Researcher: The target is a bacterial acetolactate synthase small subunit, with this sequence: MHNTSNVIIQLTVNNHPGVMSHITGLFSRRAFNLEGILCGRLENGKVSRMYLLVKRDERMEQIIKQLEKLYDVMEVCVCVNYNAALFDDIHELIQENK

The starting antibody Fv, numbered sequentially along each chain, is: VH: QITLKESGPTLVKPTQTLTLTCTFSGFVLKKGSDRISWIRQPPGKALEWLASINNLDDKHYNPSLKSRLTVTKDTSKNQVVLTMTNMDPVDTATYYCARIASFYIDYWGQGTLVTVSS VL: DIQMTQSPSSLSTSVGDRVTITCRASQDIGSFLAWYQQKPGKAPKLLIYDADKLQSGVASRFSGSGSGTDFTFTISSLQPEDVATYFCQQMYVYHRTFGQGTKLEIK

The predicted pose of the binder on its target:
């Protein structure tokens, strides 16, 4: 484990314009830093899965409850066991051949 | 009024596959955070979460049992079906279906005891 | 997995007494904890959610407190109908886990 104080907030959201802006805006209005963001659509294309890397903080509980109330957010859960390499090595997503 | 009811066999032999059906009424699955979950309780032991499914077929399984579990739904019948393969006597338990509203379980079925023995 | 440990495992006390049951999580779960009552031969019933909030239709003698890793469930004045097993459940992560239960009896 790379960091026991970090957790992933996993979201299932409608794949609609503006949904990511709504979610990130909630964090920014509360001065809560997002340490990493990964998002991809699910097979049907109507929903997306988001993974928000955050440092655990006393504000996190209220943010999770507020996220659950957003119109386009279908599900919120916390993941404490995750592959930290996904965020640490995101720069290797695009490899230049040499 | 919200109800959930488990149905299926009460006795299975070791190695057989268990199929349980949860039939619910008084609500529909609309929001993704509202889920039907399967939970079991071996005699004299703690409750153990098995699986959940929401209205969009987003499924989650207990990692230690994932290879043995399948959960499906039929929204037109208000049913959720749990399949658990390769049953063993240690799987003897009361099996519950339950509704999770947002984060907590607010309604439980009455449960069905499944005994696994030869 | 987040392990939930309850104490005591059983309790025998008198009608009218104050009952206290504790639940400890193996890691910080905030206030994502529920308390359930299960009477013999019956399905569990939700009493307390979000650690300290009383579910609709539940008697006010039941209460919960705590956050983080240490949680307390209290019956202010035990009634005969409160004979049951009580257990906690964390709902912080997807893999919900439950306490072992506390069997409550009347002397």
């Amino acid at each position: 484990m790379h960091n026991t104080s970090n957790v992933i907030i996993q979201l299932t959201v409608n794949n609609h314009p503006g949904v990511m802006s709504h979610i990130t805006g909630l964090f920014s209005r509360r001065a809560f830093n997002l340490e990493g963001i990964l998002c991809g659509r699910l097979e049907n294309g109507k929903v997306s899965r988001m993974y928000l890397l955050v440092k655990r903080d006393e504000r996190m509980e209220q943010i999770i409850k507020q996220l659950e109330k957003l119109y386009d957010v279908m599900e919120v859960c916390v993941c404490v066991n995750y592959n930290a390499a996904l965020f640490d090595d995101i720069h290797e997503l695009i490899q230049e051949n040499k | 009024q919200i109800t959930l009811k488990e149905s299926g066999p009460t006795l299975v032999k070791p190695t057989q596959t268990l199929t349980l059906t949860c039939t619910f009424s008084g609500f529909v699955l609309k929001k993704g955070s509202d889920r039907i979950s399967w939970i079991r309780q071996p005699p004299g032991k703690a409750l153990e979460w098995l699986a959940s499914i929401n209205n969009l077929d987003d499924k989650h399984y207990n990692p230690s049992l994932k290879s043995r579990l399948t959960v499906t739904k039929d929204t037109s019948k208000n049913q959720v079906v749990l399949t658990m393969t390769n049953m063993d006597p240690v799987d003897t338990a009361t099996y519950y279906c339950a509704r999770i509203a947002s984060f907590y379980i607010d309604y439980w079925g009455q449960g069905t005891l499944v005994t696994v023995s030869s | 997995d987040i392990q939930m440990t309850q104490s005591p495992s059983s309790l025998s006390t008198s009608v009218g007494d104050r009952v206290t049951i504790t639940c400890r999580a193996s890691q910080d779960i905030g206030s994502f904890l529920a308390w359930y009552q299960q009477k013999p031969g019956k399905a569990p019933k939700l009493l307390i959610y979000d650690a300290d909030k009383l579910q609709s239709g539940v008697a006010s003698r039941f209460s919960g407190s705590g956050s983080g890793t240490d949680f307390t469930f209290t019956i202010s004045s035990l009634q005969p109908e409160d004979v049951a097993t009580y257990f906690c459940q964390q709902m912080y992560v997807y893999h919900r886990t439950f306490g072992q239960g506390t069997k409550l009896e009347i002397k």

Modeller: Every structure and every effect on binding described here comes from computation, not experiment.

Researcher: Light-chain Gly30 only grazes target Arg56 and Glu61. What consequence does Gly30Tyr have for binding?

Modeller: Predicted binding becomes stronger, and this variant becomes the parent. The tyrosine lies against target Asp57, Glu58, Met60 and Glu61, hydrogen-bonding to the Asp57 backbone. Nearby, target Arg56 trades a salt bridge with light-chain Asp28 for a hydrogen bond with light-chain Gln27. The ring probably helps by covering surface that glycine cannot reach.

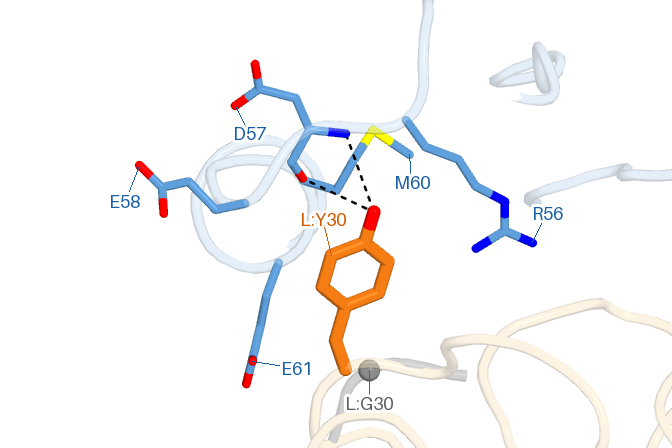
Light-chain Gly30Tyr, with the old residue gray, the new one orange, and target Arg56, Asp57, Glu58, Met60 and Glu61 blue. The close-ups each come from a single predicted structure, whose polar contacts are dashed; the discussion ignores those that don't recur across predictions.

Researcher: Light-chain Tyr92 rests against target Met60, Ile64 and Val78. Is the Tyr92Val variant a stronger binder than the parent, or a weaker one?

Modeller: A far weaker one, by prediction. No reliable bound arrangement emerges, so I can only infer that valine is too short for this hydrophobic patch.

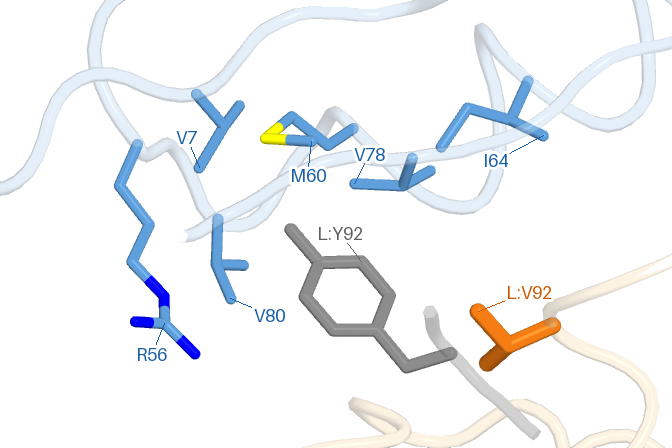
Light-chain Tyr92Val beside target Met60, Ile64 and Val78.

Researcher: Heavy-chain Arg35 forms a salt bridge with target Glu75. Tighter or looser binding after Arg35Trp?

Modeller: Looser, as modelled. Tryptophan touches and hydrogen-bonds to that glutamate, but the salt bridge goes, as does the glutamate's hydrogen bond with heavy-chain Asn54. A neutral ring seems a poor substitute for a positive charge here.

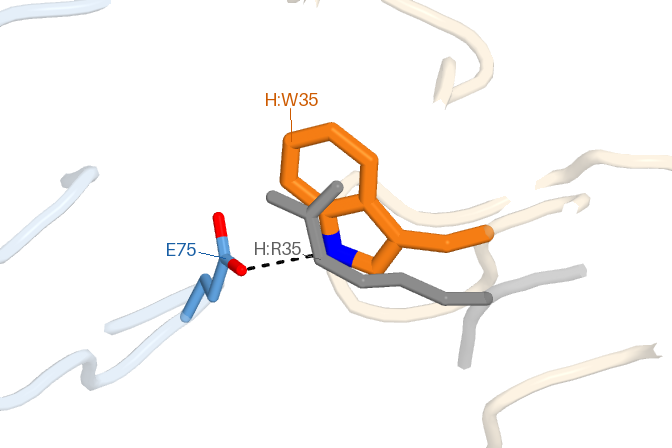
Heavy-chain Arg35Trp beside target Glu75.

Researcher: Heavy-chain Ser102 hydrogen-bonds to target Glu68. How does Ser102Tyr stack up against the parent?

Modeller: Far behind it in predicted binding, with no dependable placement on the target. A bulky ring probably cannot fit where serine's small hydroxyl meets the glutamate.

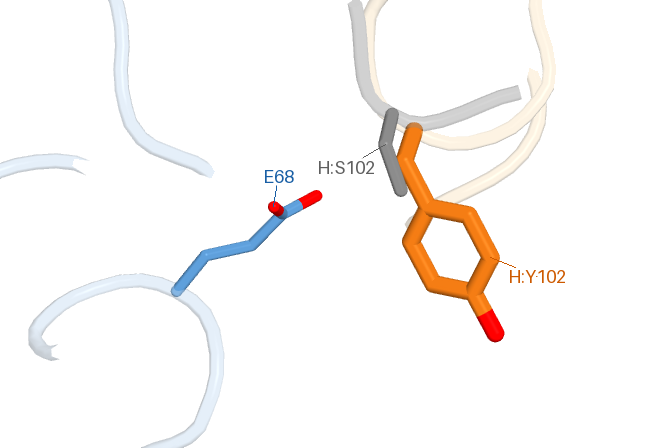
Heavy-chain Ser102Tyr laid onto the parent's pose, near target Glu68.

Researcher: Heavy-chain Ser33 also hydrogen-bonds to target Glu68, and its backbone pairs with that of target Met74. What's the binding outcome of Ser33Gln?

Modeller: No meaningful shift is predicted, so the parent stays. Glutamine gives up those hydrogen bonds and leans against target Met74, which may compensate.

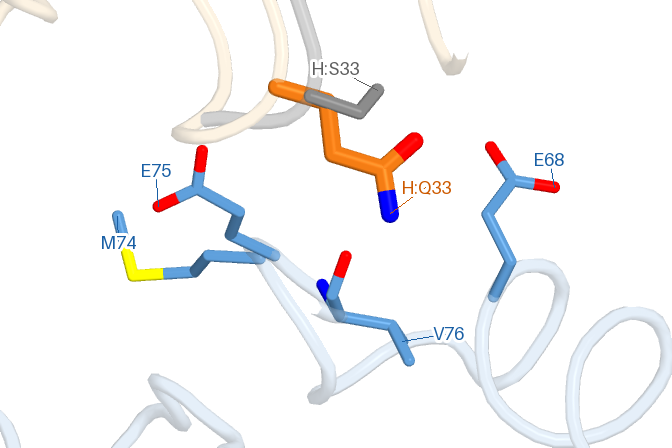
Heavy-chain Ser33Gln with target Glu68, Met74, Glu75 and Val76.

Researcher: Heavy-chain Phe103 lies against Ile64 and Glu68 on the target's helix. Does Phe103Ile compromise recognition?

Modeller: Yes, predicted recognition suffers. Isoleucine only brushes target Glu68, which also loses its hydrogen bond with heavy-chain Ser102. The broad ring likely both covers the helix and helps position its neighbour.

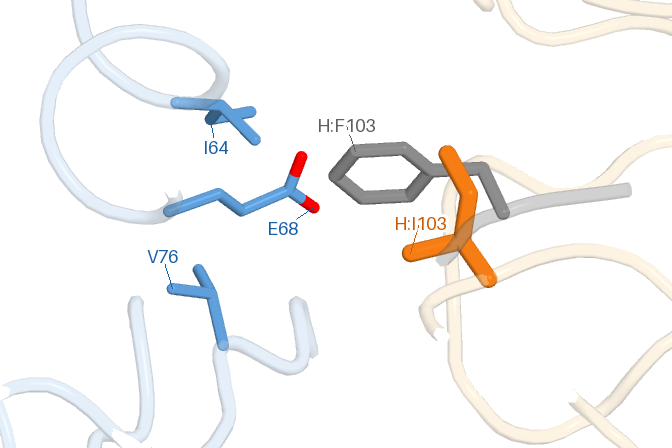
Heavy-chain Phe103Ile near target Ile64, Glu68 and Val76.

Researcher: Back to light-chain Tyr92, against target Met60, Ile64 and Val78. What does Tyr92Asn do to binding?

Modeller: Computed binding becomes much weaker, and the complex has no trustworthy geometry. A short, polar amide is presumably ill suited to those greasy side chains.

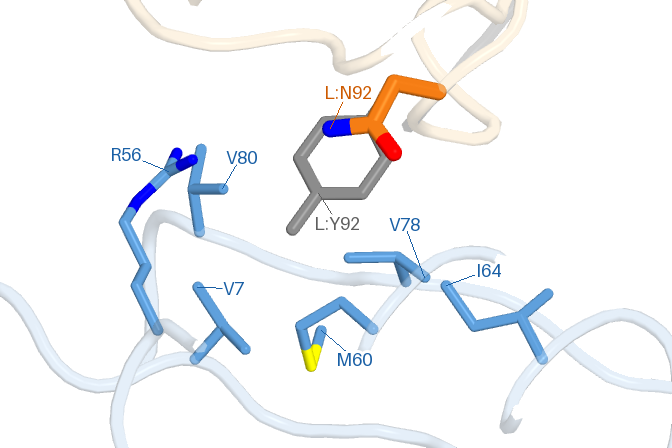
Light-chain Tyr92Asn laid onto the parent's pose, near target Met60, Ile64 and Val78.

Researcher: And light-chain Tyr92Leu, at that same patch: a stronger binder than the parent, or a weaker one?

Modeller: Neither; it is predicted to bind equivalently, and tyrosine stays. Leucine keeps the contact with target Val78. It is nonpolar and longer than valine, suggesting that hydrophobic reach matters more here than an aromatic ring.

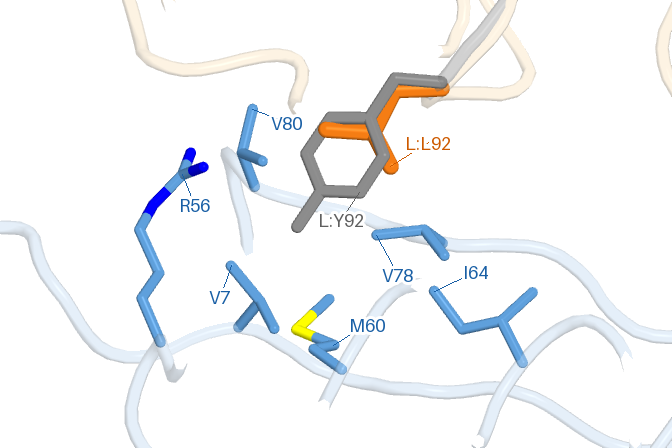
Light-chain Tyr92Leu with target Met60, Ile64 and Val78.

Researcher: Light-chain Val93 sits against target Val78 and Val80. Tighter or looser after Val93Tyr?

Modeller: Looser, in the prediction. Tyrosine keeps those contacts and adds a hydrogen bond to target Arg56, so its own contacts don't explain the loss. Elsewhere, light-chain Lys53 approaches the like charge of target Lys65, but that also happens without penalty in the heavy-chain Ser33Gln variant.

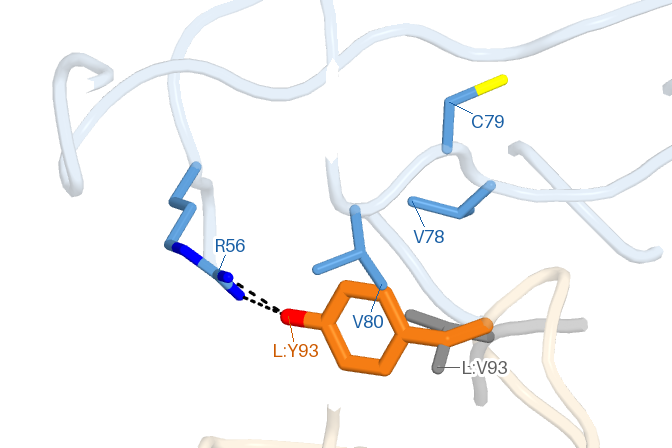
Light-chain Val93Tyr near target Arg56, Val78 and Val80.

Researcher: Light-chain Ser31 makes only glancing contact with target Glu61. How does Ser31Asn compare with the parent?

Modeller: It falls far behind in computed binding, and where it sits on the target is uncertain. Losing so faint a contact hardly explains that; perhaps the larger amide lacks room.

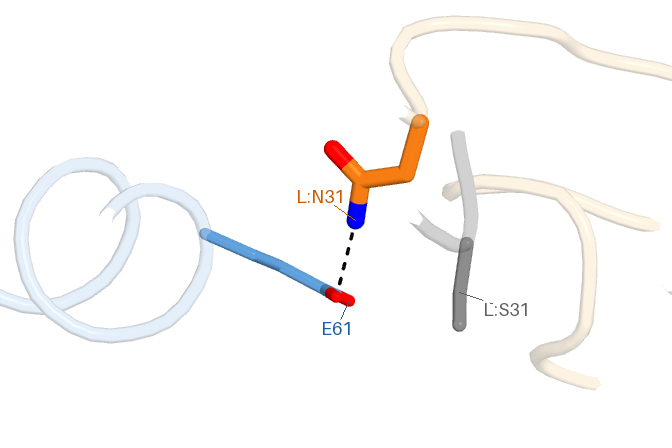
Light-chain Ser31Asn beside target Glu61.

Researcher: What's the outcome of light-chain Ser31Gly, which removes that side chain skimming target Glu61?

Modeller: No meaningful shift in expected binding, so serine stays. Glycine hydrogen-bonds to the glutamate through its backbone. Being small seems to count for more here than having a hydroxyl.

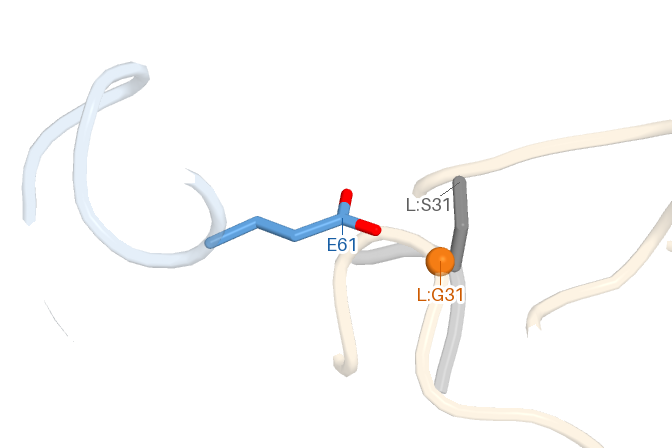
Light-chain Ser31Gly beside target Glu61.

Researcher: Light-chain Tyr94 touches target Cys79 and shares a backbone hydrogen bond with target Val78. Does Tyr94Pro compromise recognition?

Modeller: No, predicted recognition improves, and this becomes the parent. Proline rests against target Cys77, while the backbone bond disappears and light-chain Tyr92 loses touch with target Ile64. The contacts alone don't explain the gain; proline may stiffen the loop in a shape that suits the target's strand.

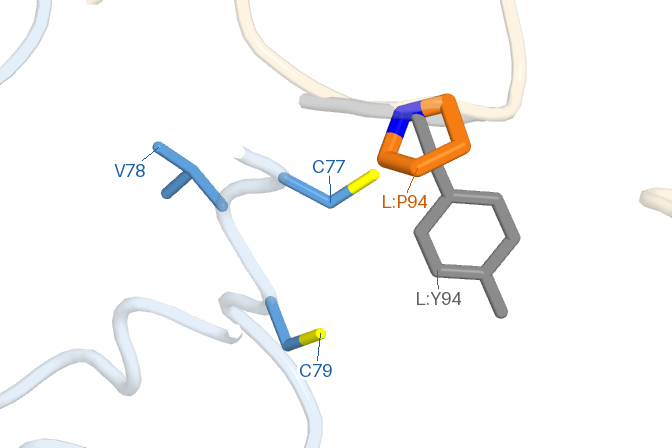
Light-chain Tyr94Pro with target Cys77, Val78 and Cys79.

Researcher: Heavy-chain Leu56 nestles against target Met74. What consequence does Leu56Lys have?

Modeller: Modelled binding becomes weaker. Lysine still touches the methionine, but heavy-chain Asn54 loses its hydrogen bond to target Glu75. A charged group may suit this nonpolar contact less well and disturb the polar pairing nearby.

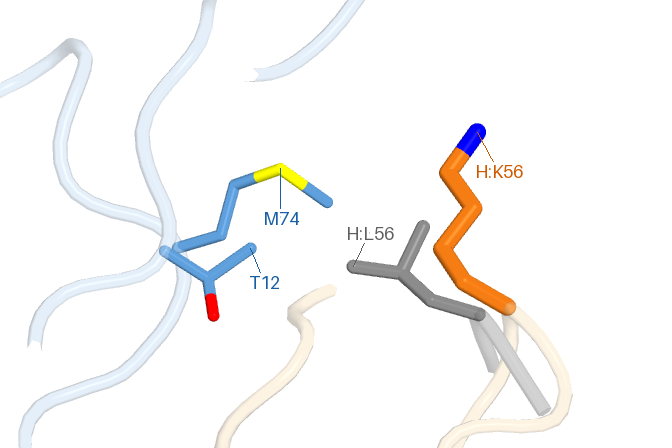
Heavy-chain Leu56Lys near target Thr12 and Met74.

Researcher: In the current parent, light-chain Tyr92 leans on target Val78. Does Tyr92His make a stronger binder or a weaker one?

Modeller: A much weaker one is predicted, with no settled binding mode. Histidine is aromatic but smaller and more polar, which supports the idea that this position needs hydrophobic bulk.

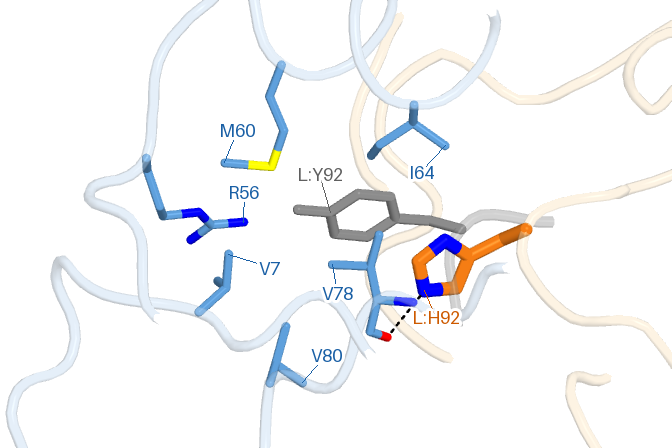
Light-chain Tyr92His beside target Met60, Ile64 and Val78.

Researcher: Light-chain Met91 has no consistent contact with the target. Tighter or looser after Met91Tyr?

Modeller: Tighter, by prediction, and the swap joins the parent. Tyrosine makes no lasting target contact either, so the effect is presumably indirect, perhaps through support for its loop or the packing between the antibody's chains.

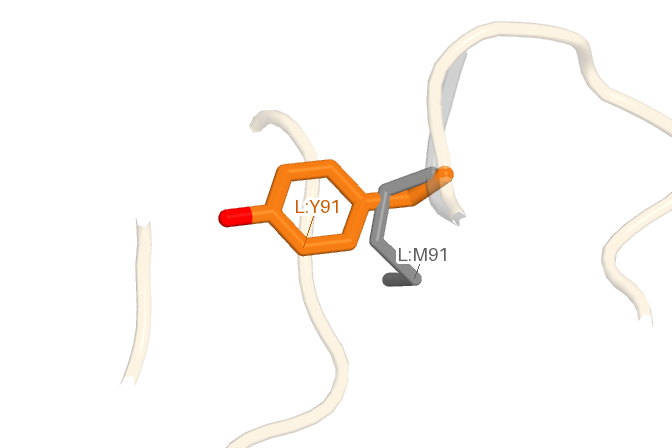
Light-chain Met91Tyr, with no target residue close enough to be drawn.

Researcher: Heavy-chain Asp58 forms a salt bridge with target Arg49 but sits near the like charge of target Glu75. How does Asp58His stack up against the parent?

Modeller: Behind it in predicted binding. Histidine loses the bridge and scarcely reaches the glutamate. The attraction to the arginine apparently outweighs any repulsion the swap relieves.

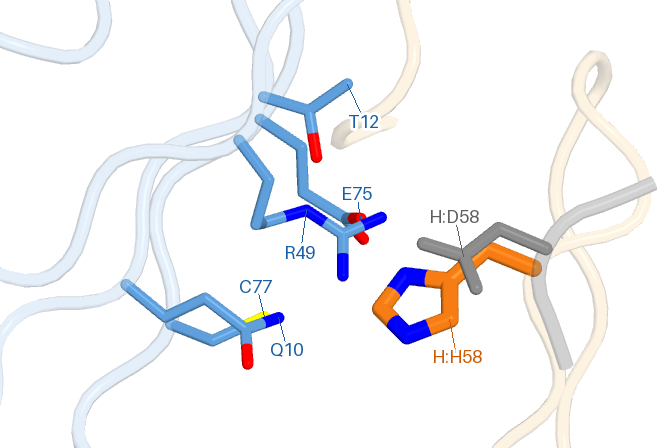
Heavy-chain Asp58His near target Arg49, Glu75 and Cys77.

Researcher: Heavy-chain Lys31 forms a salt bridge with target Glu68, hydrogen-bonds to its backbone and touches target Met74. What's the binding outcome of Lys31Val?

Modeller: A large predicted reduction, and the variant cannot be placed reliably. Valine has neither lysine's length nor its charge, so it probably removes an anchor on the target's helix.

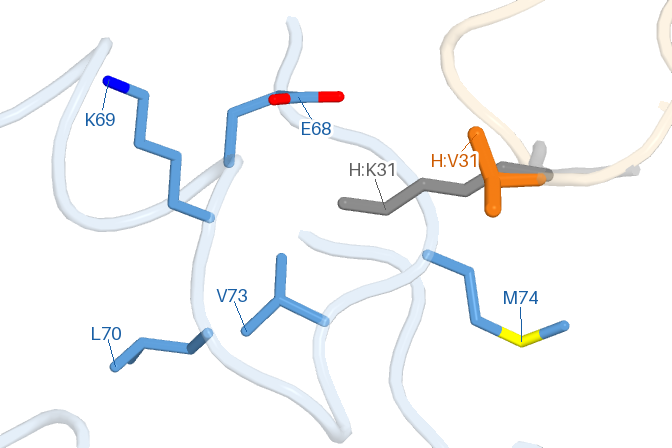
Heavy-chain Lys31Val laid onto the parent's pose, near target Glu68, Lys69 and Met74.

Researcher: Light-chain Gln27 hydrogen-bonds to target Arg56. Does Gln27Trp compromise recognition?

Modeller: No, modelled recognition is essentially unaffected, and the parent stays. Tryptophan lies against target Arg56 and Val80, plausibly exchanging the hydrogen bond for packing of similar worth.

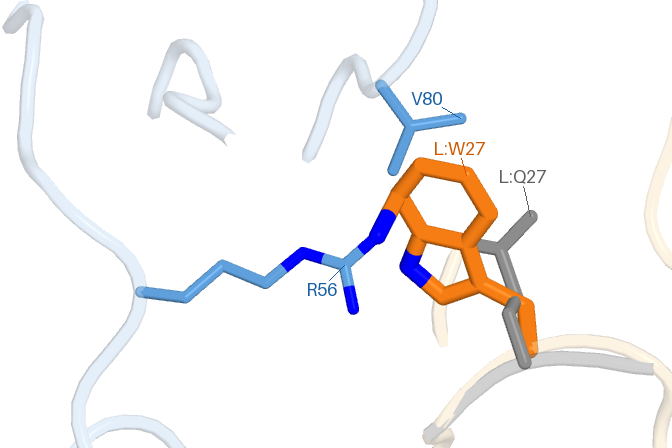
Light-chain Gln27Trp with target Arg56 and Val80.

Researcher: Which variant ranks highest overall?

Modeller: The one carrying light-chain Gly30Tyr, Met91Tyr and Tyr94Pro, with the heavy chain unchanged. Its predicted binding is far better than the starting design's, and its interface is modelled with confidence.

Its sequence is: VH: QITLKESGPTLVKPTQTLTLTCTFSGFVLKKGSDRISWIRQPPGKALEWLASINNLDDKHYNPSLKSRLTVTKDTSKNQVVLTMTNMDPVDTATYYCARIASFYIDYWGQGTLVTVSS VL: DIQMTQSPSSLSTSVGDRVTITCRASQDIYSFLAWYQQKPGKAPKLLIYDADKLQSGVASRFSGSGSGTDFTFTISSLQPEDVATYFCQQYYVPHRTFGQGTKLEIK

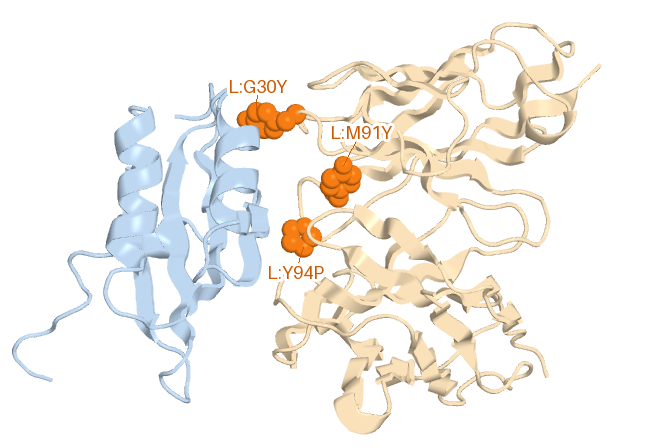
The whole final complex, with the target pale blue, the binder pale orange and the side chains that differ from the start as orange spheres.

Researcher: So what does this target want from a binder?

Modeller: The predictions favor complementary charges: heavy-chain Lys31 against target Glu68, heavy-chain Arg35 against target Glu75, and heavy-chain Asp58 against target Arg49. Light-chain Asp50 also pairs with target Lys65, though no variant tests it.

Along the target's helix, they favor broad rings at light-chain 30 and heavy-chain 103, next to small residues: serine or glycine at light-chain 31 and serine at heavy-chain 102. Around target Val78 and Val80, they prefer tyrosine or leucine at light-chain 92 and valine at light-chain 93, flanked by tyrosine at 91 and proline at 94, which may shape that loop. Against target Met74, leucine does better than lysine at heavy-chain 56. Heavy-chain 33 and light-chain 27 each tolerate the swap tried.

Above all, the predictions argue against stripping heavy-chain 31 of its long, charged side chain, enlarging the serines at light-chain 31 and heavy-chain 102, or putting something short or strongly polar at light-chain 92. Extra contacts alone are no guide, since tyrosine at light-chain 93 adds a hydrogen bond yet lowers predicted binding.